Student: What sits at the leucine in the loop between two of the target's helices? The target is an ArsR family transcriptional regulator: MSTSTAEATGEDRLSKTEFRDRLRELPPSAKLVAKVLESDAPLSQGQLADESLLPDRTVRYALNRLEESDLVGSRYSFKDARKQVYYLNC

The starting minibinder is: PSIRELYRELAERFRKLIERLKEKGASESDIELAQFLYEFVEENAEGRGPSPEKLKRFFSIYIEVLREFFLGLAPEEVEAIIEAMEELIRAL

Structure prediction before any mutation:
């Protein structure tokens, strides 16, 4: 029986193969956002826009697609509880 | 070479990559990604981009994407782009 809990904060991790298979089907913006998170997570939406050089709404769209596929998780920042930060689920 | 000239050469190398990917029968998803990357280069060829420091980080990410998604299908074209990007990064 698994002892890990499946919480919203990244306890449910995908294998690297499953992650890549799902990512391959997503738009280019999602692939870039995933690469930025691989390098520098955890990051807020604003930090992702700054790092990816994508418009804010494009980053939001990319994050929505990544979340729908369970490729990223989020949590609230301890320093600023109004801000979400994102990370990869792999 | 000027920054504009380096961007222009980078854009040309991206066009060659896209043509090679089409010749190799790459997936629509891979072609879409390559075109997305190419469009950014075209938009910044005019010199109205973000700061040099942001561009250096951004192009480092591009190199990782190129290696992961395209090196197997178009190794010569990917290496030519990486060379051009590294030259641009040094000039920025």
């Amino acid at each position: 029986m698994s002892t890990s809990t499946a919480e919203a904060t990244g306890e449910d991790r995908l294998s690297k193969t499953e992650f890549r298979d799902r990512l391959r089907e997503l738009p280019p913006s999602a692939k870039l956002v995933a690469k930025v998170l691989e390098s520098d997570a955890p990051l807020s939406q604003g930090q992702l826009a700054d790092e990816s050089l994508l418009p804010d709404r494009t980053v939001r769209y990319a994050l929505n697609r990544l979340e729908e596929s369970d490729l990223v998780g989020s949590r609230y920042s301890f320093k600023d509880a109004r801000k979400q930060v994102y990370y990869l689920n792999c | 070479p000027s920054i504009r000239e380096l961007y222009r050469e980078l854009a040309e190398r991206f066009r060659k990559l896209i043509e090679r990917l089409k010749e190799k029968g790459a997936s629509e998803s891979d072609i879409e990604l390559a075109q997305f990357l190419y469009e950014f280069v075209e938009e910044n060829a005019e010199g109205r981009g973000p700061s040099p420091e942001k561009l250096k980080r951004f192009f480092s990410i591009y190199i990782e994407v190129l290696r992961e998604f395209f090196l197997g299908l178009a190794p010569e074209e990917v290496e030519a782009i990486i060379e051009a990007m590294e030259e641009l990064i040094r000039a920025l």

Tutor: That is the target's Leu53, met by the binder's Phe40, Pro50 and Phe58. Every structure and binding effect we discuss is predicted, not measured.

Student: The first trial changes the binder's proline 50 to methionine and isoleucine 61 to arginine. They touch target Leu53 and Lys35, respectively. Upgrade or downgrade?

Tutor: A large predicted downgrade. Met50 still meets Leu53, and Arg61 adds a salt bridge to target Asp40, so the contacts don't explain the loss.

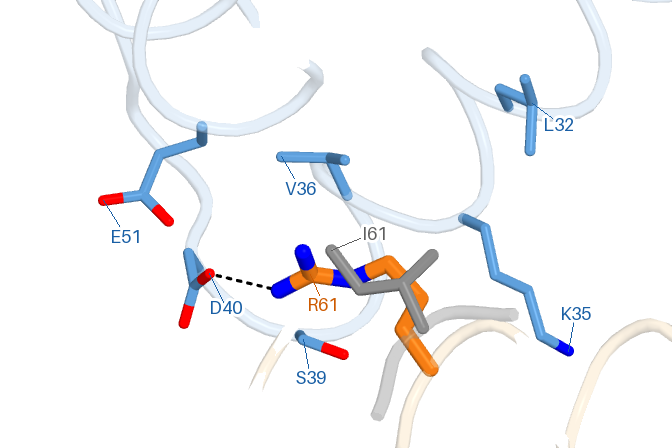
Isoleucine 61 to arginine near target Lys35, Val36 and Asp40, with the old side chain gray, the new orange and the target blue. Only one of the repeated predictions is pictured each time, with dashes for its possible hydrogen bonds; the text follows the consensus of the predictions, so the two can differ.

Student: Back on the starting design, rate isoleucine 61 to tyrosine, beside target Lys35, as positive, negative or null for affinity.

Tutor: Positive, the prediction says, and it becomes the running best. The ring lies against target Lys35 and Val36 while the hydroxyl hydrogen-bonds to Asp40 and Glu51, probably suiting this partly greasy, partly polar patch.

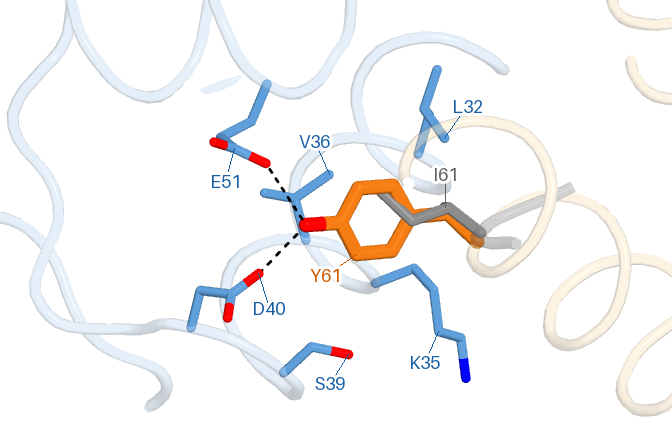
Isoleucine 61 to tyrosine near target Lys35, Val36, Asp40 and Glu51.

Student: Now phenylalanine 36 to histidine, asparagine 44 to glutamine and tyrosine 61 to isoleucine. Phe36 covers target Pro28, Ser29 and Leu54, Asn44 has no lasting partner, and Tyr61 makes those hydrogen bonds. Is binding more or less avid?

Tutor: Much less avid, in the model. His36 meets only target Leu32, Gln44 finds nothing, and Ile61 loses the hydrogen bonds. The blame can't be divided.

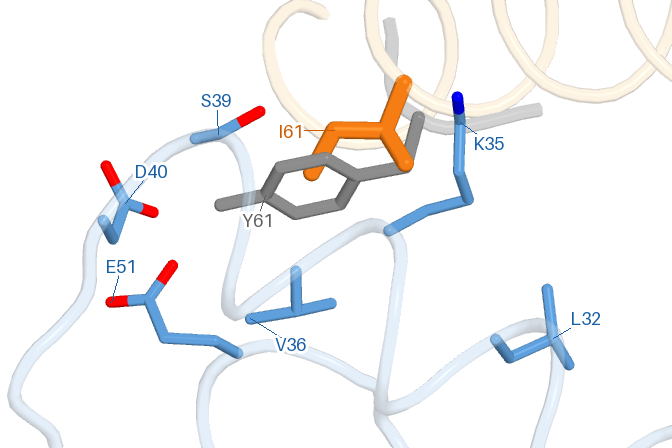
Tyrosine 61 to isoleucine near target Lys35, Val36, Asp40 and Glu51.

Student: Is phenylalanine 36 to aspartate, with lysine 54 to arginine, an upgrade or a downgrade? Phe36 lies on target Pro28, Ser29 and Leu54, and Lys54 on Leu53.

Tutor: A steep computed downgrade. Arg54 keeps its contact, but Asp36 only grazes target Pro28, perhaps leaving a nonpolar patch uncovered.

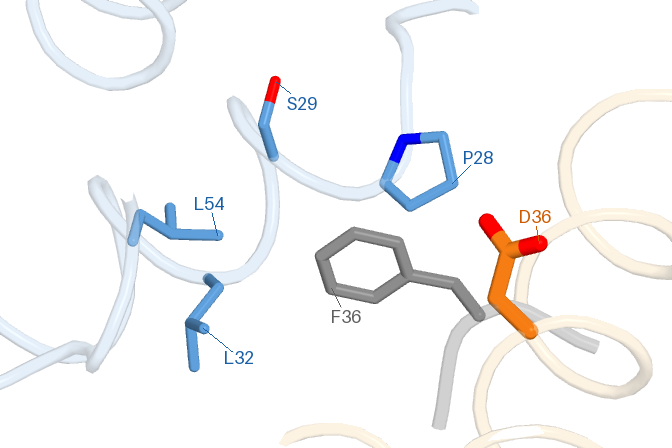
Phenylalanine 36 to aspartate near target Pro28, Ser29 and Leu54.

Student: Rate serine 29 to glutamine, valine 65 to tyrosine and phenylalanine 69 to glutamate. Ser29 hydrogen-bonds to target Lys31 and the Arg24 backbone, Val65 touches Lys35, and Phe69 rests on Arg24 and Lys31.

Tutor: Strongly negative, by prediction. The binder shifts, Tyr65 lands on target Pro28, and neither Gln29 nor Glu69 holds a partner. Those lost anchors may explain it.

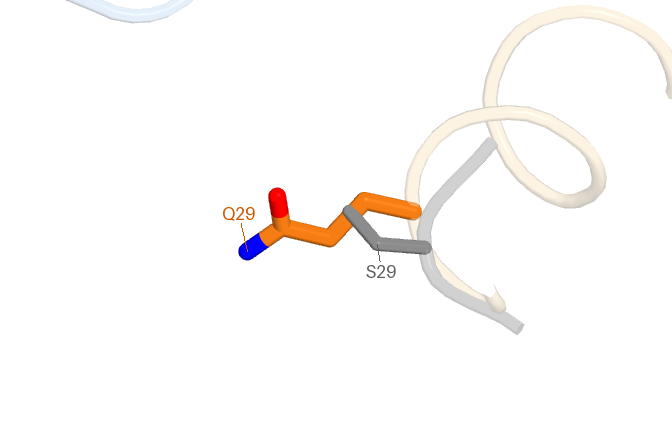
Serine 29 to glutamine, with the old binder laid onto the new pose and no target residue near enough to draw.

Student: After phenylalanine 36 to aspartate alone, replacing the ring on target Pro28, Ser29 and Leu54, is binding more or less avid?

Tutor: Far less avid, as modelled. Asp36 again only brushes Pro28, so this mutation suffices for the loss, likely because a small charged group cannot replace the ring's packing.

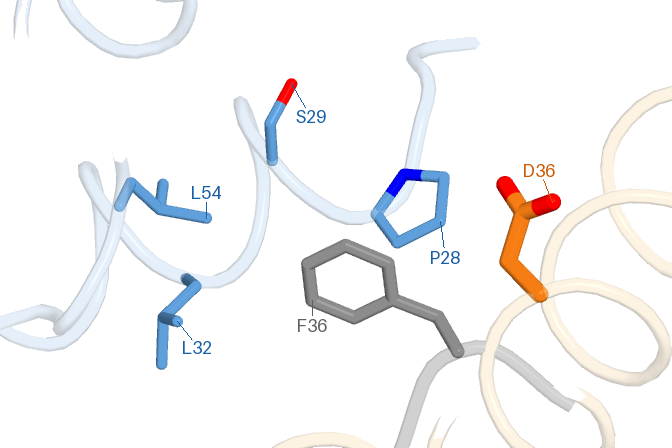
Phenylalanine 36 to aspartate alone, near target Pro28, Ser29 and Leu54.

Student: Next come leucine 33 to phenylalanine, phenylalanine 36 to aspartate and phenylalanine 58 to threonine. Leu33 touches target Pro28 and Lys31, Phe36 that same patch, and Phe58 touches Leu32, Ser52 and Leu53. Upgrade or downgrade?

Tutor: A predicted upgrade, and all three carry forward. The pose shifts, and Phe33 covers target Pro28, Ser29, Leu32 and Leu54. Asp36 now meets target Pro55, Arg57 through a salt bridge and Thr58 through a hydrogen bond. The binder's own Thr58 bonds to the target's Glu51 backbone. Plausibly, the new ring takes over the old one's job, freeing aspartate for polar partners.

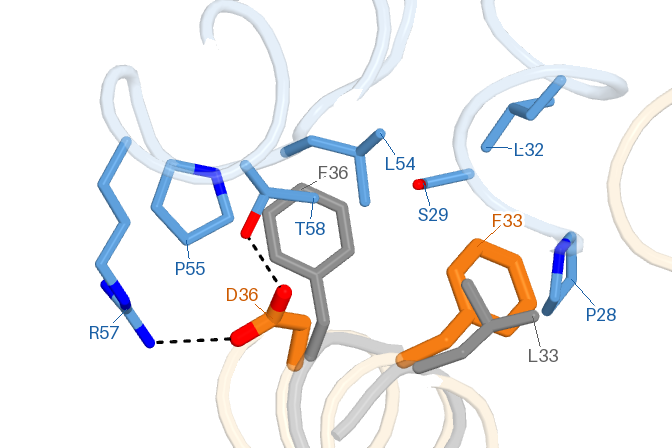
Leucine 33 to phenylalanine and phenylalanine 36 to aspartate near target Pro28, Leu54 and Arg57, with the old binder laid onto the new pose.

Student: Rate aspartate 36 to glutamine, where it meets target Pro55, Arg57 and Thr58.

Tutor: Heavily negative for predicted affinity. Gln36 keeps none of those contacts, suggesting that this spot rewards a negative charge.

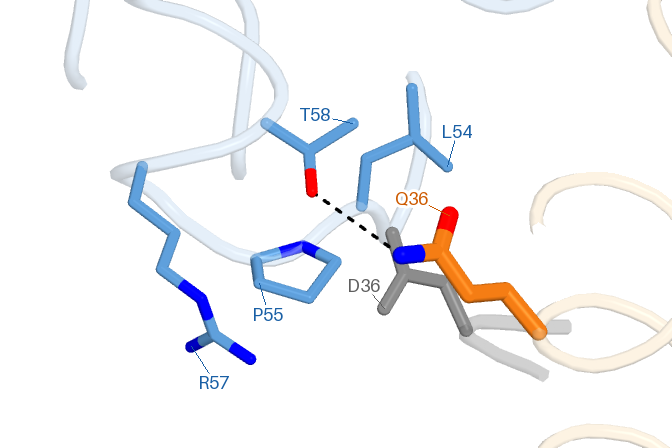
Aspartate 36 to glutamine near target Pro55, Arg57 and Thr58.

Student: Take aspartate 36 to glutamate, threonine 58 to phenylalanine and glutamate 68 to aspartate. Asp36 pairs with target Arg57, binder Thr58 with the Glu51 backbone, and Glu68 with Lys31. More or less avid?

Tutor: Much less, the model indicates. The pose moves, leaving Glu36 on target Pro28, Phe58 on Leu53, and Asp68 paired with Lys35 but near the like-charged Glu38. The binder's Phe33 also loses most of its packing. No single culprit stands out.

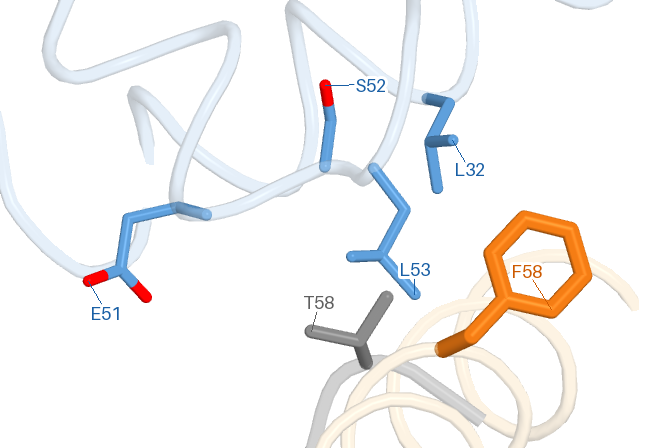
Threonine 58 to phenylalanine near target Glu51, Ser52 and Leu53.

Student: Is tyrosine 62 to tryptophan an upgrade or a downgrade? Tyr62 lies on target Leu32 and hydrogen-bonds to the Ser52 backbone.

Tutor: A computed upgrade, giving a new running best. The partners are unchanged, so the reason is uncertain; the larger ring may bury Leu32 more fully.

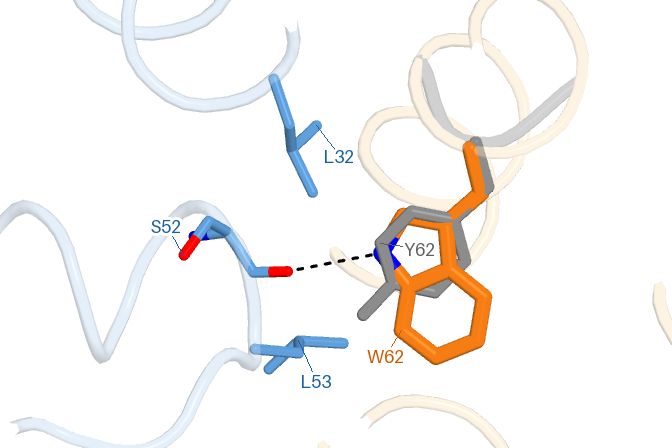
Tyrosine 62 to tryptophan near target Leu32 and Ser52.

Student: Rate serine 29 to aspartate with phenylalanine 69 to threonine. The binder's Ser29 now skims target Pro27 and Tyr61, while Phe69 covers Pro27, Pro28 and Lys31.

Tutor: Positive, as predicted, and both stay. Asp29 rests against target Pro27, hydrogen-bonds to target Tyr61 and forms a salt bridge with Arg65. Thr69 keeps only Pro28. The new charge pair is a plausible cause, though it isn't isolated.

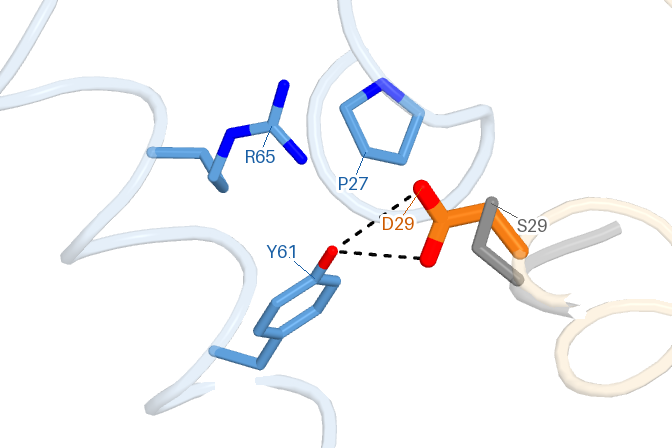
Serine 29 to aspartate near target Pro27, Tyr61 and Arg65.

Student: What follows phenylalanine 33 to leucine, aspartate 36 to lysine and valine 65 to alanine? Phe33 spans target Pro28, Ser29, Leu32 and Leu54, Asp36 pairs with Arg57, and Val65 touches Pro28, Lys31, Leu32 and Lys35.

Tutor: Less avid binding is expected. Leu33 loses both target leucines, Ala65 retains only Leu32, and Lys36 faces the positive target Arg57. Thinner packing and repulsion could both contribute.

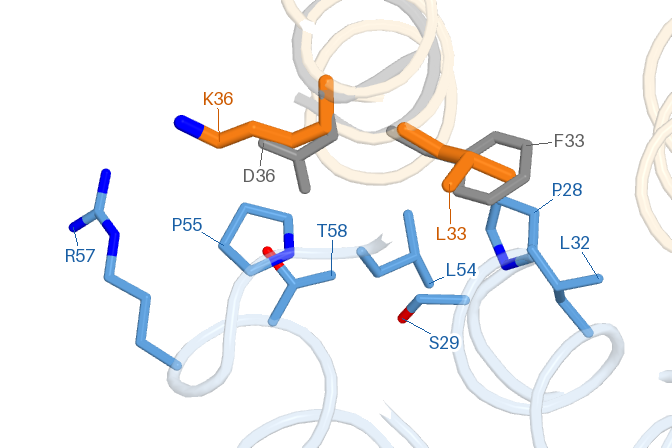
Phenylalanine 33 to leucine and aspartate 36 to lysine near target Leu32, Leu54 and Arg57.

Student: Consider aspartate 29 to glutamine, aspartate 36 to glutamate and phenylalanine 40 to leucine. The aspartates pair with target Arg65 and Arg57, and Phe40 touches Leu53. Upgrade or downgrade?

Tutor: A modelled downgrade. Glu36 keeps its salt bridge and Leu40 its contact, but Gln29 loses Arg65, and the binder's Phe33 slips off target Leu54. Either loss might matter.

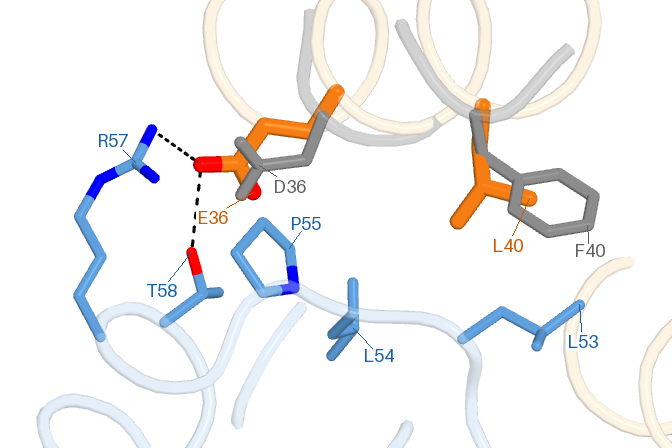
Aspartate 36 to glutamate and phenylalanine 40 to leucine near target Leu53 and Arg57.

Student: Rate threonine 58 to glycine. The threonine bonds to the target's Glu51 backbone and touches Ser52 and Leu53.

Tutor: Null, by prediction, so threonine stays. Gly58 makes little contact, but the binder's Phe59 and Trp62 now reach Leu53, perhaps compensating.

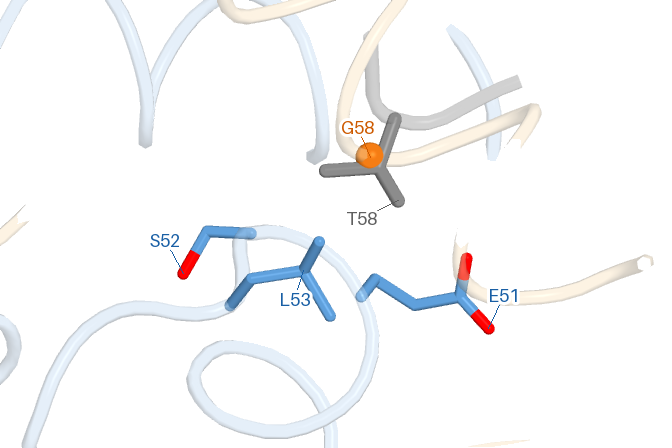
Threonine 58 to glycine near target Glu51, Ser52 and Leu53.

Student: Now phenylalanine 40 to leucine, tyrosine 61 to phenylalanine and valine 65 to alanine. Phe40 meets target Leu53, binder Tyr61 touches Leu32 and Val36 and bonds to Ser39, and Val65 spans Pro28, Lys31, Leu32 and Lys35. More or less avid?

Tutor: Less, according to the prediction. Leu40 still meets Leu53, Phe61 packs without the hydrogen bond, and Ala65 keeps only Leu32. Reduced packing may contribute, but these mutations aren't separated.

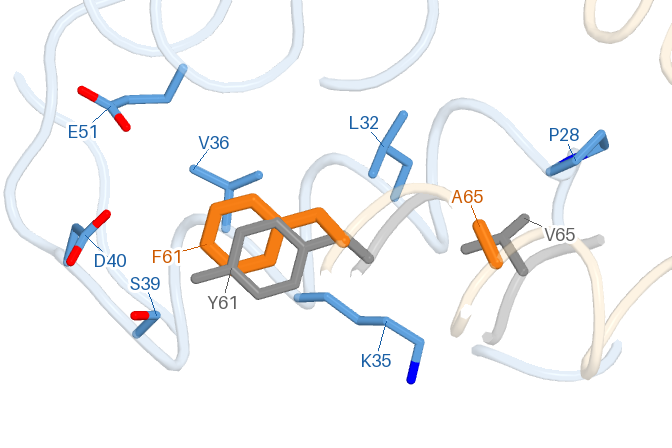
Tyrosine 61 to phenylalanine and valine 65 to alanine near target Leu32, Lys35 and Ser39.

Student: Is threonine 58 to leucine, with threonine 69 to serine, an upgrade or a downgrade? The first bonds to the target's Glu51 backbone; the second touches Pro28.

Tutor: A predicted downgrade. Both still pack, but Leu58 lacks that bond, the binder's Asp36 loses its salt bridge, and Trp62 its hydrogen bond. Since glycine is tolerated at 58, bulk there may disturb the fit, though Ser69 could share the blame.

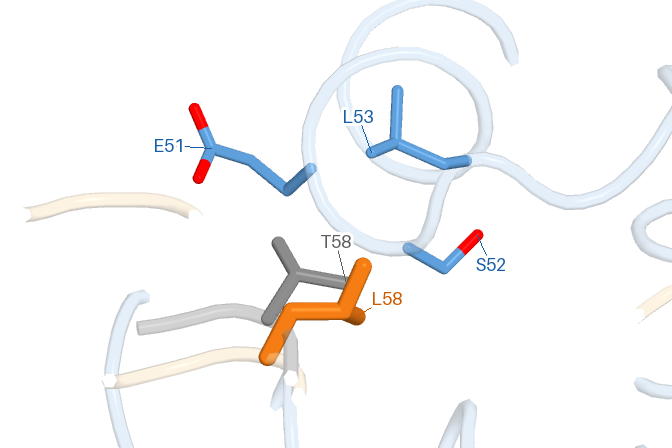
Threonine 58 to leucine near target Glu51, Ser52 and Leu53.

Student: Rate threonine 58 to glycine with tyrosine 61 to isoleucine. They hydrogen-bond to the target's Glu51 backbone and Ser39, respectively.

Tutor: Null in the model, and neither is kept. Gly58 behaves as before, and Ile61 lies on target Leu32 and Lys35. Despite its earlier benefit, tyrosine seems dispensable in this setting.

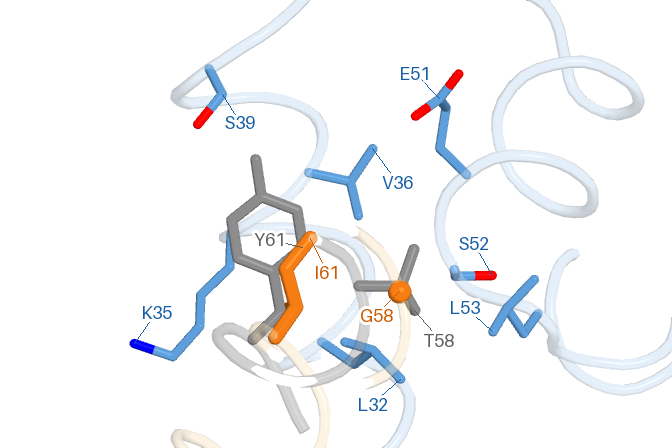
Threonine 58 to glycine and tyrosine 61 to isoleucine near target Leu32, Lys35 and Leu53.

Student: After glutamate 64 to glutamine, at a salt bridge with target Lys35, is binding more or less avid?

Tutor: Neither; predicted binding looks unchanged, and glutamate stays. Gln64 hydrogen-bonds to the same lysine, which apparently serves about as well.

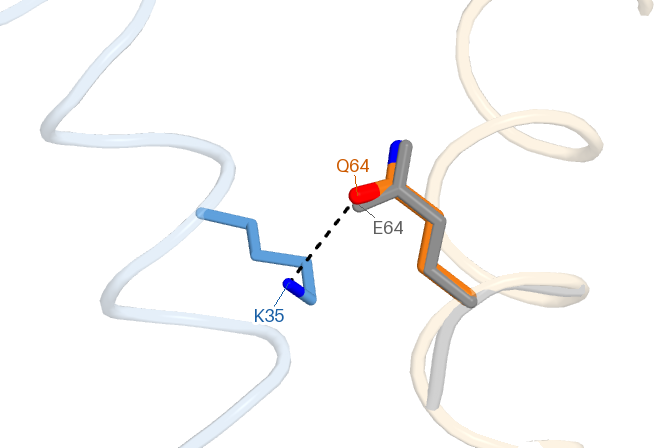
Glutamate 64 to glutamine near target Lys35.

Student: Which design is best overall?

Tutor: The one carrying Asp29, Phe33, Asp36, Thr58, Tyr61, Trp62 and Thr69, predicted to bind far better than the start: PSIRELYRELAERFRKLIERLKEKGASEDDIEFAQDLYEFVEENAEGRGPSPEKLKRTFSYWIEVLRETFLGLAPEEVEAIIEAMEELIRAL

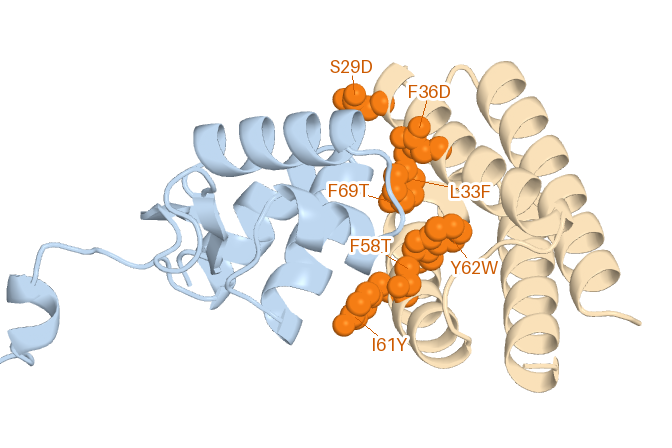
The final complex, with the target pale blue, the binder pale orange and side chains that differ from the start as orange spheres.

Student: So what does this target want?

Tutor: The predictions favor a nonpolar core with acidic edges. The binder's Phe33, Phe40, Trp62 and Val65 cover target Pro28, Leu32, Leu53 and Leu54, while aspartates at binder positions 29 and 36 meet target Arg65 and Arg57. Asp36 is favored only in the shifted pose that comes with Phe33 and Thr58. In that pose, binder position 58 suits a small residue, 61 accepts tyrosine or, alongside Gly58, isoleucine, and 64 needs no charge. The predictions argue against a neutral or positive replacement for Asp36 and, less certainly, against bulk at 58 or shrinking the core side chains.